# An antibody Fv against the rhodanese domain of dual specificity protein phosphatase 1

The surface covered by this antibody lay on the rhodanese domain of human dual specificity protein phosphatase 1. It consisted of β-strands bearing aromatic and aliphatic side chains, bordered by loops and a helix near the end of the domain.

Target sequence: RAAQCLLLDCRSFFAFNAGHIAGSVNVRFSTIVRRRAKGAMGLEHIVPNAELRGRLLAGAYHAVVLLDERSAALDGAKRDGTLALAAGALCREARAAQVFFLKGGYEAFSASCPELCS

Starting Fv: VH: EVQLVQSGAEVKKPGASVKVSCKASGYTFTDYLIHWVRQAPGQGLEWIGYIGLSSLKATYRRKFQGRVTMTADTSTSTVYMELSSLRSEDTAVYYCARSDSMYVVGLYLDYWGQGTLVTVSS VL: DVQVTQSPSSLSASVGDRVTITCRSSQSLRSLPIFGSLSWYLHKPGKAPQLLIYEVSKRASGVPDRFSGSGSGTDFTLTISSLQPEDFATYYCQQMSLFSGTFGQGTKVEIK

Predicted structure:
């Protein structure tokens, strides 16, 4: 199949539940985990679901798309924010997939394609 | 200034391999994909595939699967495309072109190399 | 693979003419993961292709406003509102997603 793509939504749990791209997965971790692992977040912190993480490490996804609410580029995102930490963990530990960023985040996507959001 | 500079023309015999290079400058190399597109004489443009420069993973059109290999050297910002088991119908101008790895609706090829003529003849 | 069909394959026109080129995809852009999109390129012999239109209807930097793109689903159109001498070239549409990048067959626009 041509379309093995994993969408990781780095917005808050509340933003995700209020509306998200259909089929996307919310990247969530506690404030305590973020504080402990600052700058050294592993993939187990970003993707805690063991089955999803196993598929990601095994190369089941050709592409991983990261998004937040509205960032236009990784270097414009907050350095210790969820987007940046997720990108770092993926680059270090899940190199089998090409990492993409959704330019303009959920805000841009949902404005253009509301029918693909739930 | 964004530039993609390709290696020079090649003449090959059927059954051989060719490796074309594409040196990128003027932008952050690992933020983009490099695609390869060819045009045979009298024909239209034909997409071959791309390599992602952060993952170094390639995606190839099914037609080329098994004959094409894309690699990169990040220290020199250079992408390579190797096409093996050459046939006369592989004679074409081969272009590299880039696309942003961030997108809203899809990918597009904003900057192109100058092209490399590969001639396959006996 | 997604198939992309361009029409016409060639046309003859005079400076000042309105030119319309159509592009049809075998699959709707909405059915592709993370949306495929449609782009238009200009190609002159001996030169690299040049991006004209991206994301269906957005003009690339430096492209004159006589070029416009439109369409949705499977059907797309490039329009040149008033053909200029520098516009005689071959035009290609391309449908690209994360896993495909099919070009149309091309439309050669020649001087009448």

All structures and binding changes described here were computed, and none was measured in a laboratory. Numbering runs sequentially along each chain, without an antibody numbering scheme. Binder residues are marked heavy-chain or light-chain. Each step edited the best design so far, called the parent sequence.

## The light-chain edge and the heavy-chain loops

The first step, light-chain P33I, replaced a CDR-L1 proline that rested against target A3. Compared with the parent sequence, it produced about equivalent predicted binding and was not kept. The pose shifted, and the isoleucine only grazed target R1 and L116. In this arrangement the position seemed to contribute little.

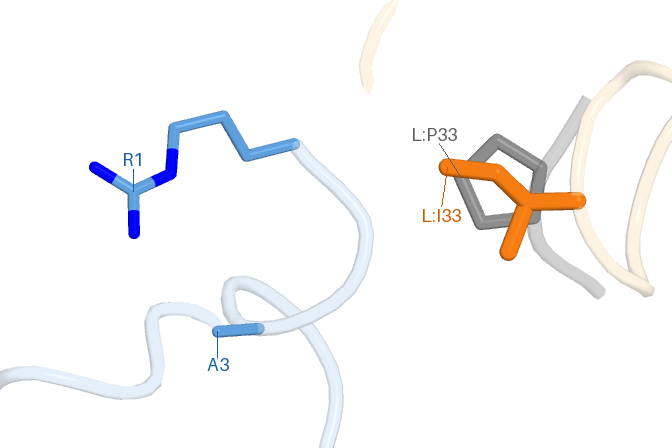
Light-chain P33I beside target R1 and A3, with the old side chain in gray, the new one in orange and target residues in blue. The close-ups each come from a single predicted structure, whose polar contacts are dashed; the description keeps to bonds found in a majority of the models.

In step 2, heavy-chain M102I altered a CDR-H3 methionine lying against target A73, F101 and K103. The prediction showed essentially no change from the parent sequence, which stood. The isoleucine merely brushed target F101 and K103, but in a shifted pose heavy-chain V104 met target F100, perhaps offsetting the loss.

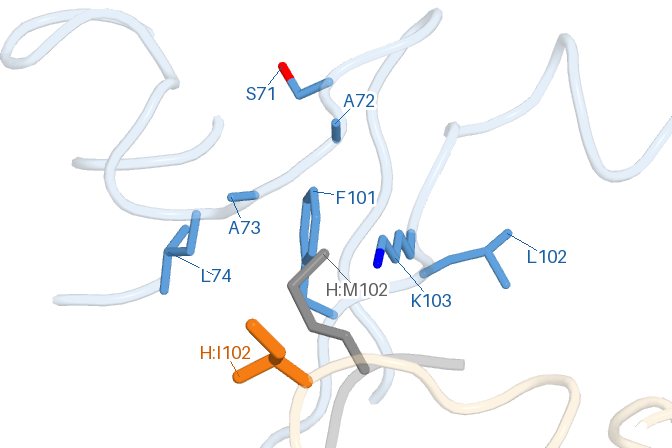
Heavy-chain M102I near target A73, F101 and K103.

Light-chain F35M, in step 3, removed a CDR-L1 ring that touched target F109 and L116. Were it adopted, the prediction ran, the target would be held about equally tightly, so the parent sequence stayed. The methionine scarcely reached target F100, while the Fv moved and gained CDR-H2 contacts with target Y61 and Q98. These repeated shifts suggested a loosely defined interface.

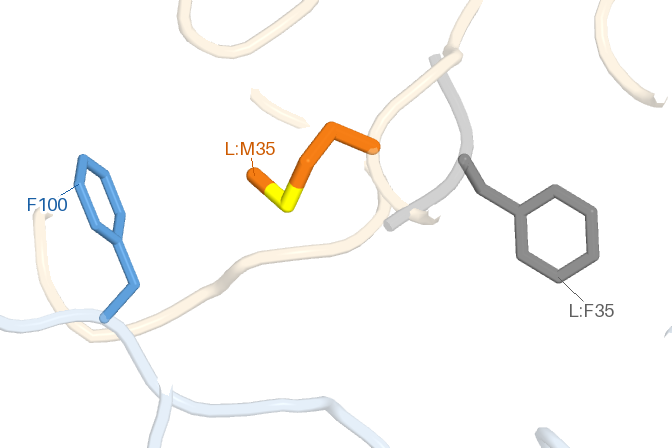
Light-chain F35M near target F100, with the old binder laid onto the new pose.

Step 4 combined heavy-chain L33V/T59H/S101N with light-chain P33I. The CDR-H1 leucine had packed against target Q98 and F100, the CDR-H2 threonine had hydrogen-bonded to target H62, the CDR-H3 serine had skimmed target Q98 to F101, and the proline had touched target A3. When these edits were introduced, the modelled complex was far weaker, and they were dropped. No reliable pose emerged, so neither a particular contact nor a single edit could be blamed.

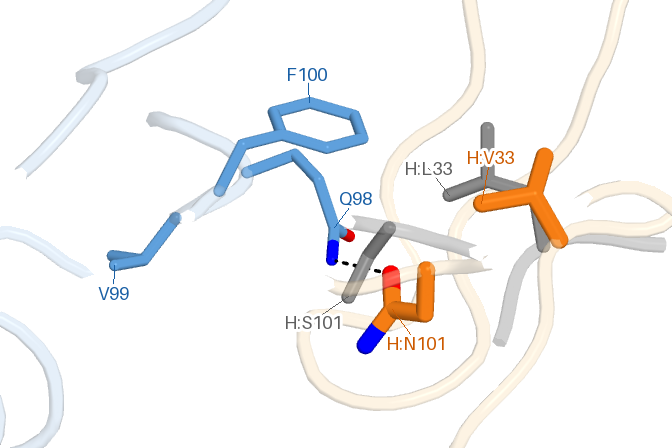
Heavy-chain L33V/S101N near target Q98, V99 and F100.

Step 5 joined heavy-chain S54E/S101W/M102E to light-chain P33R. Both serines had lightly touched the region around target Q98 and V99, the methionine had lain against target A73, F101 and K103, and the proline against target A3. In this variant, the predicted bond with the target was weaker than in the parent sequence, which was retained. The Fv could not be placed with confidence. New charges and a bulky ring may have suited this largely nonpolar patch poorly, but their effects could not be separated.

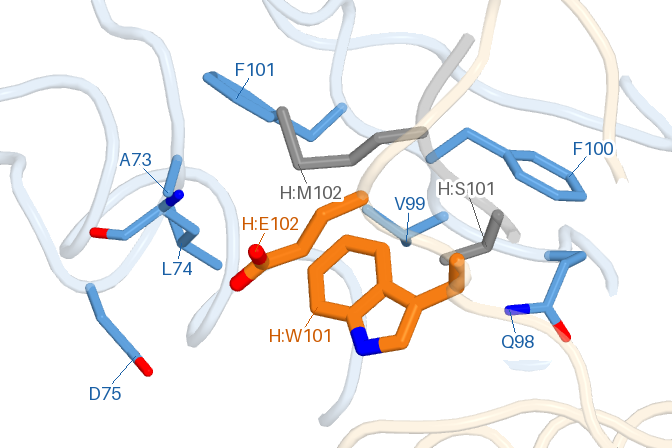
Heavy-chain S101W/M102E near target A73 to D75 and Q98 to F101.

## CDR-H3 and the target strand

Step 6, heavy-chain V105P, changed a valine that had no steady contact with the target. Set against the parent sequence, it produced tighter predicted binding and was carried forward. The proline itself only grazed target L102 and K103, but its neighbours engaged. Heavy-chain Y103 hydrogen-bonded to the backbone of target L74, and heavy-chain V104 packed against target F100 and paired backbones with target K103. Proline restricts backbone rotation, and it probably held the loop in a shape suited to the strand.

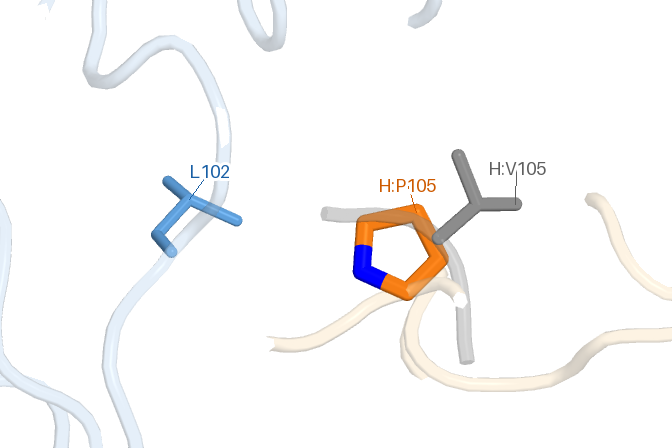
Heavy-chain V105P near target L102, with the old binder laid onto the new pose.

Heavy-chain V104W, in step 7, enlarged a residue that touched target V65 and F100 and made backbone hydrogen bonds with target F101 and K103. The computed result was little change from the parent sequence, and valine remained. The tryptophan lay instead against target L102, F109, S112 and C113. Its broad nonpolar surface may have compensated for the lost backbone pairing.

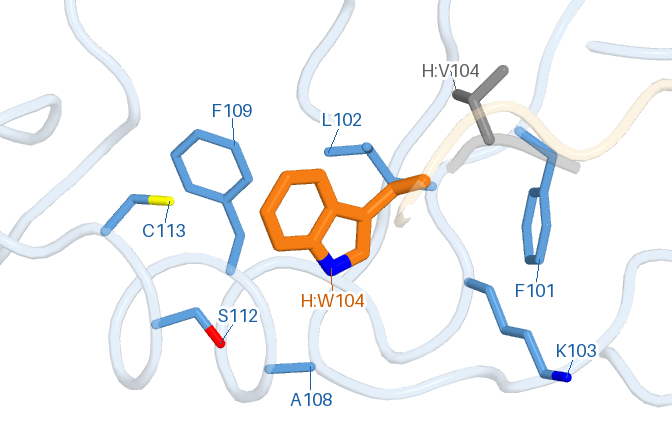
Heavy-chain V104W among target L102, F109, S112 and C113.

Step 8, heavy-chain Y103F, removed the hydroxyl from a tyrosine that lay on target A73, L74 and F101 and hydrogen-bonded to the backbone of that leucine. Were it adopted, the target was expected to be held more tightly, and it entered the parent sequence. The phenylalanine gave up the hydrogen bond but kept the packing and extended it to target A72 and K103. The site apparently valued a well-seated ring above the polar interaction.

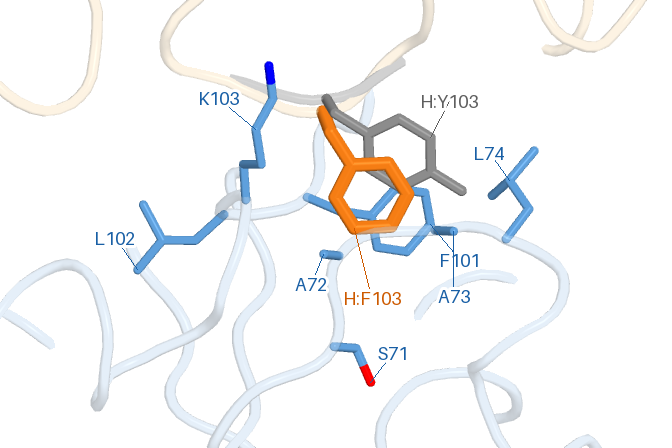
Heavy-chain Y103F among target A72, A73, L74, F101 and K103.

In step 9, heavy-chain V104Q replaced the valine that sat on target V65 and F100 and paired with the strand. When it was introduced, the predicted complex was far weaker, and the edit was discarded. There was no dependable pose to inspect. A plausible cause was the cost of burying an amide, which needs hydrogen-bond partners, on a hydrophobic surface.

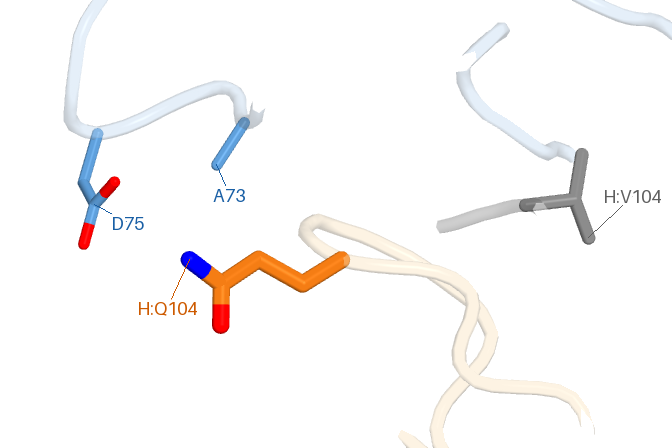
Heavy-chain V104Q with target A73 and D75, the old binder laid onto the new pose.

## CDR-H2 and the neighbouring target loop

Step 10 combined heavy-chain S55T/K57R/L109S with light-chain G36S. In CDR-H2, the serine had hydrogen-bonded to target Q98, and the lysine had run along target R95 to A97, bonding to the backbone. The leucine and glycine had no steady target contacts. In this variant, the computed bond with the target was stronger than in the parent sequence, and all four edits were kept.

The threonine preserved the bond to target Q98 and reached target C91, while the arginine rested on target A96 and bonded through its own backbone to target Q98. Neither new serine engaged the target. Elsewhere, heavy-chain D31 formed a salt bridge with target R79, and heavy-chain M102 met target F100. Better seating of the heavy chain was a possible explanation, though no single edit could be credited.

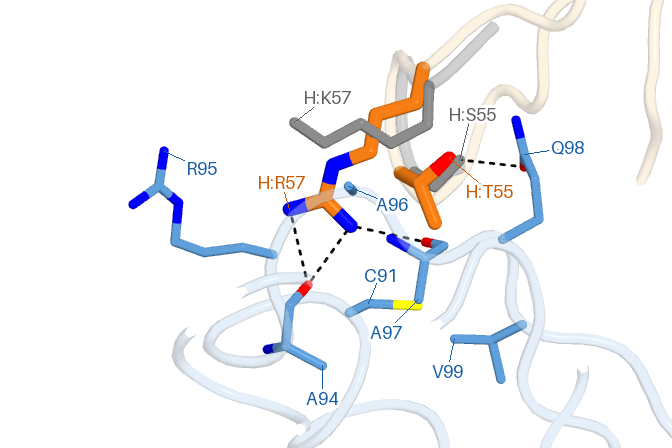
Heavy-chain S55T/K57R beside target C91 and A94 to V99.

## The aromatic centre beneath CDR-H3

Heavy-chain G106W, in step 11, placed a large ring where glycine had only brushed target K103. Compared with the parent sequence, it probably produced looser predicted binding and was not retained. The tryptophan reached target F100, but heavy-chain L107 lost that same contact, and light-chain R30 lost its salt bridge to target E115. The ring may simply have displaced an existing partner.

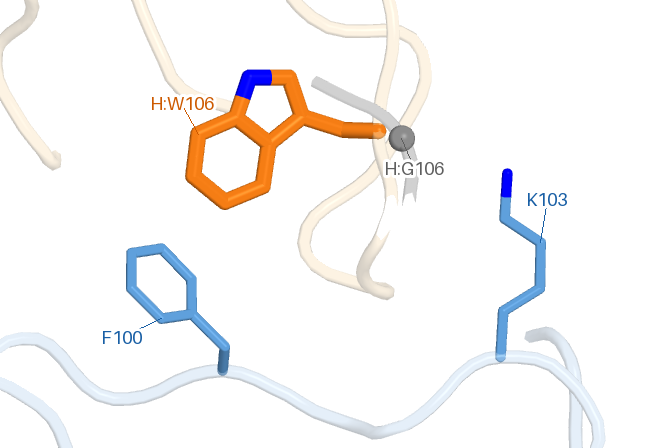
Heavy-chain G106W near target F100 and K103.

Step 12, heavy-chain M102W, changed the methionine that now covered target F100 and F101 and paired backbones with the latter. The prediction was a regression from the parent sequence, so methionine stayed. The tryptophan kept the backbone bond but traded target F100 for L74, and the salt bridge to target R79 disappeared. A large, rigid ring probably fitted here less readily than an aliphatic side chain.

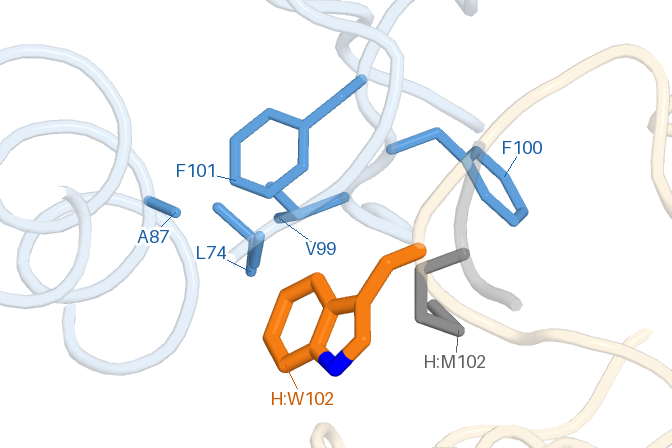
Heavy-chain M102W near target L74, F100 and F101.

In step 13, heavy-chain P105Q replaced the proline, whose backbone now hydrogen-bonded to target K103. Were it adopted, the target was predicted to be held more weakly, and it was set aside. The glutamine touched target L102 and K103 and bonded to the latter's backbone, yet contacts elsewhere with target R79, C91 and F100 were lost. Loop shape appeared to matter more here than direct contact.

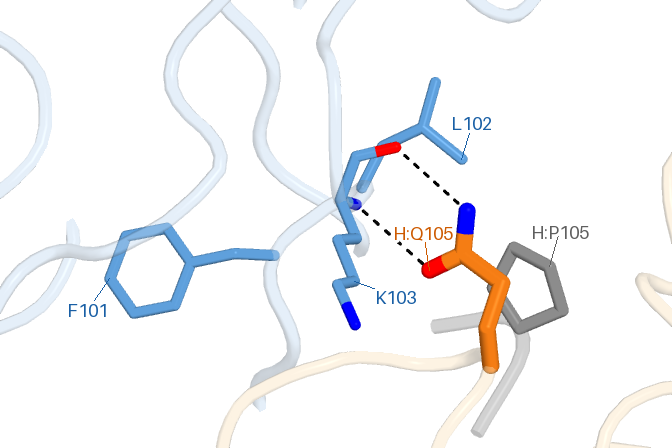
Heavy-chain P105Q beside target F101, L102 and K103.

Step 14, heavy-chain V104E, put a charge in place of the valine that lay on target F100 and paired with target F101 and K103. When it was introduced, the modelled complex was far weaker, and valine was kept. The pose shifted, leaving the glutamate against target K103 and A108 without the backbone pairing. Since tryptophan had been tolerated and glutamine had not, polarity was a likelier cause than size.

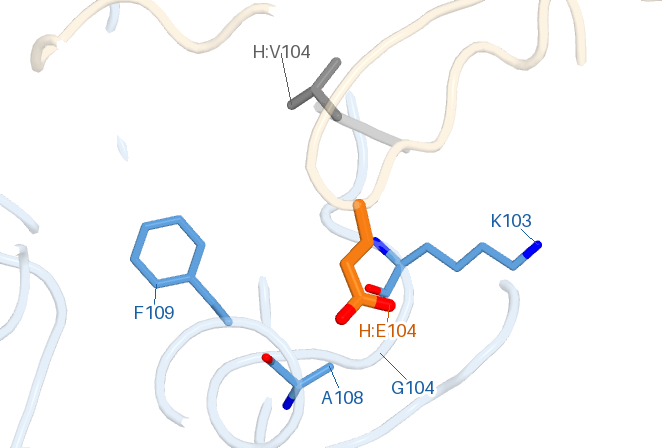
Heavy-chain V104E near target K103, A108 and F109, with the old binder laid onto the new pose.

Heavy-chain F103I, in step 15, replaced the ring spanning target A72, A73, L74, F101 and K103. In this variant, the predicted bond with the target was weaker than in the parent sequence, which stood. Of those partners, the isoleucine kept only target K103. Hydrophobicity alone seemed insufficient without the reach and flat face of a ring.

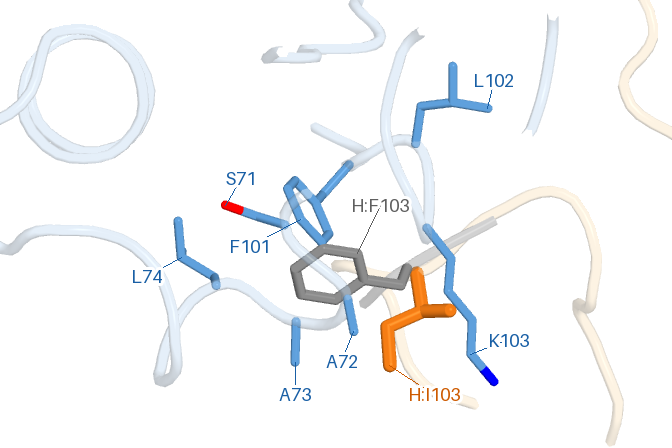
Heavy-chain F103I with target A72 to L74, F101 and K103.

Step 16, heavy-chain F103D, exchanged the same ring, with the same partners, for a short acid. Relative to the parent sequence, it probably produced looser computed binding and was left out. The aspartate touched target A73 and K103 but formed no salt bridge with the lysine. Like isoleucine, it was presumably too short to span the site.

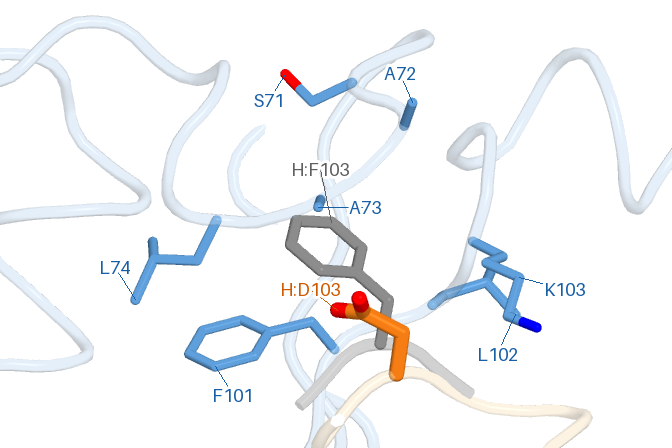
Heavy-chain F103D with target A72 to L74, F101 and K103.

## CDR-L1, CDR-H3 and the helical flank

Step 17, light-chain L32N, altered a CDR-L1 leucine with no steady target contact. The prediction was an improvement on the parent sequence, and the edit was carried forward. The asparagine made no steady contact either. CDR-H2 adjusted against target R95, A97 and Q98, while light-chain F35 left target L7 and L102. These contacts did not clearly explain the gain.

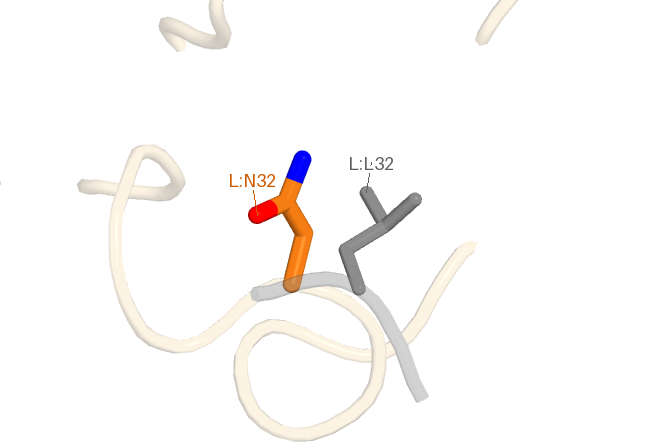
Light-chain L32N, with no target residue close enough to be drawn.

In step 18, heavy-chain P105Y replaced the proline whose backbone bonded to target K103. Were it adopted, the target was expected to be held far more weakly, so proline remained. The tyrosine only skimmed target L102 and F109, and the backbone bond was gone. Valine, glutamine and tyrosine had all fared worse than proline, consistent with a need for backbone restraint.

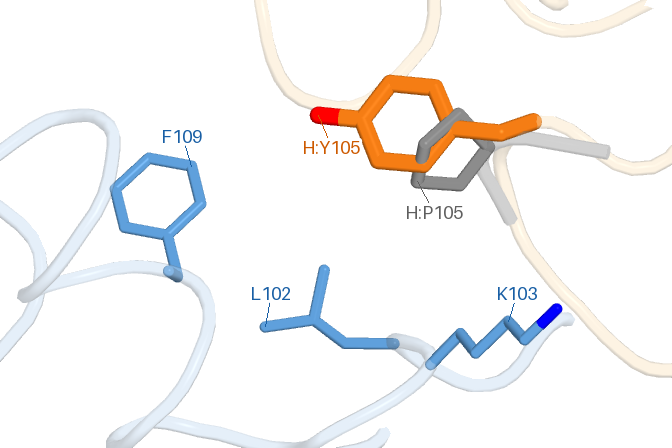
Heavy-chain P105Y near target L102, K103 and F109.

Step 19 repeated light-chain P33I, on a proline that now nestled against target F109, C113 and L116. When the edit was introduced, the predicted complex was far weaker, and it was rejected. The pose shifted, and the isoleucine made only glancing contact with target A22. An edit that had been neutral in the first step had become costly, probably because the proline had since acquired a packing site.

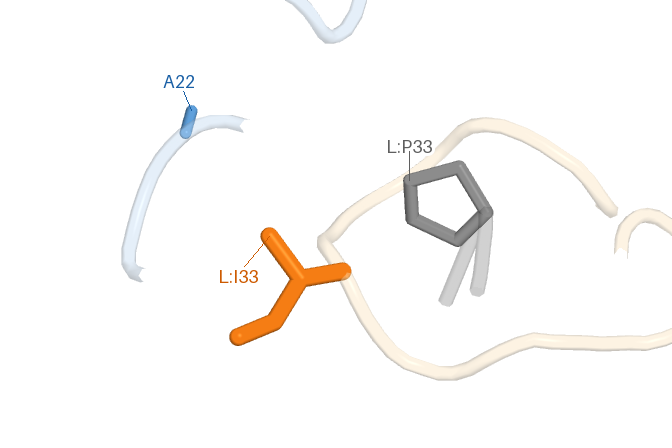
Light-chain P33I near target A22, with the old binder laid onto the new pose.

## The interface as a whole

The best design was the one reached in step 17, carrying heavy-chain S55T/K57R/Y103F/V105P/L109S and light-chain L32N/G36S. Its predicted binding was far better than that of the starting Fv, and its interface was modelled with confidence.

Final Fv: VH: EVQLVQSGAEVKKPGASVKVSCKASGYTFTDYLIHWVRQAPGQGLEWIGYIGLSTLRATYRRKFQGRVTMTADTSTSTVYMELSSLRSEDTAVYYCARSDSMFVPGLYSDYWGQGTLVTVSS VL: DVQVTQSPSSLSASVGDRVTITCRSSQSLRSNPIFSSLSWYLHKPGKAPQLLIYEVSKRASGVPDRFSGSGSGTDFTLTISSLQPEDFATYYCQQMSLFSGTFGQGTKVEIK

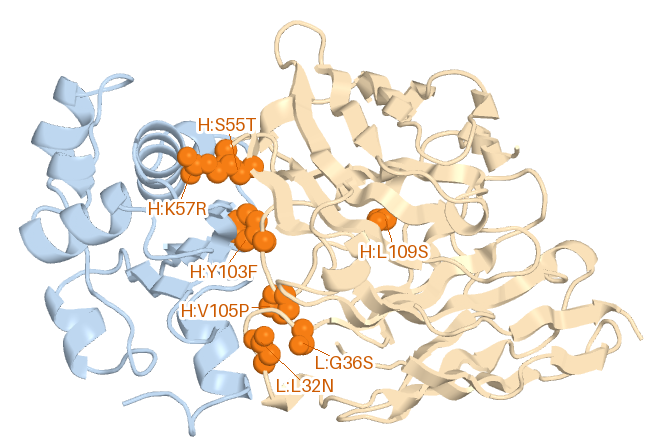
The whole final complex, with the target in pale blue, the binder in pale orange and side chains that differ from the start as orange spheres.

The predictions favored a CDR-H3 that paired its backbone with target F101 and K103 and covered the adjacent nonpolar surface. This called for methionine at heavy-chain 102 (isoleucine was tolerated early), phenylalanine at heavy-chain 103 to reach target A72 to L74, a hydrophobic residue such as valine at heavy-chain 104, and proline at heavy-chain 105. Target F100 was the hub, contacted from both chains.

On one flank, the favored design set light-chain P33 against target F109, C113 and L116, with asparagine preferred to leucine at light-chain 32. On the other, heavy-chain T55 and R57 hydrogen-bonded along target R95 to Q98, although they were tested only within a group. Salt bridges joined heavy-chain D31 to target R79, light-chain R30 to target E115, and both heavy-chain D100 and light-chain E55 to target K103, but none of these binder residues was edited.

The predictions disfavored polar or charged residues at heavy-chain 104, loss of the ring at heavy-chain 103, tryptophan at heavy-chain 102 and probably 106, and replacement of heavy-chain P105 or, once it was seated, light-chain P33.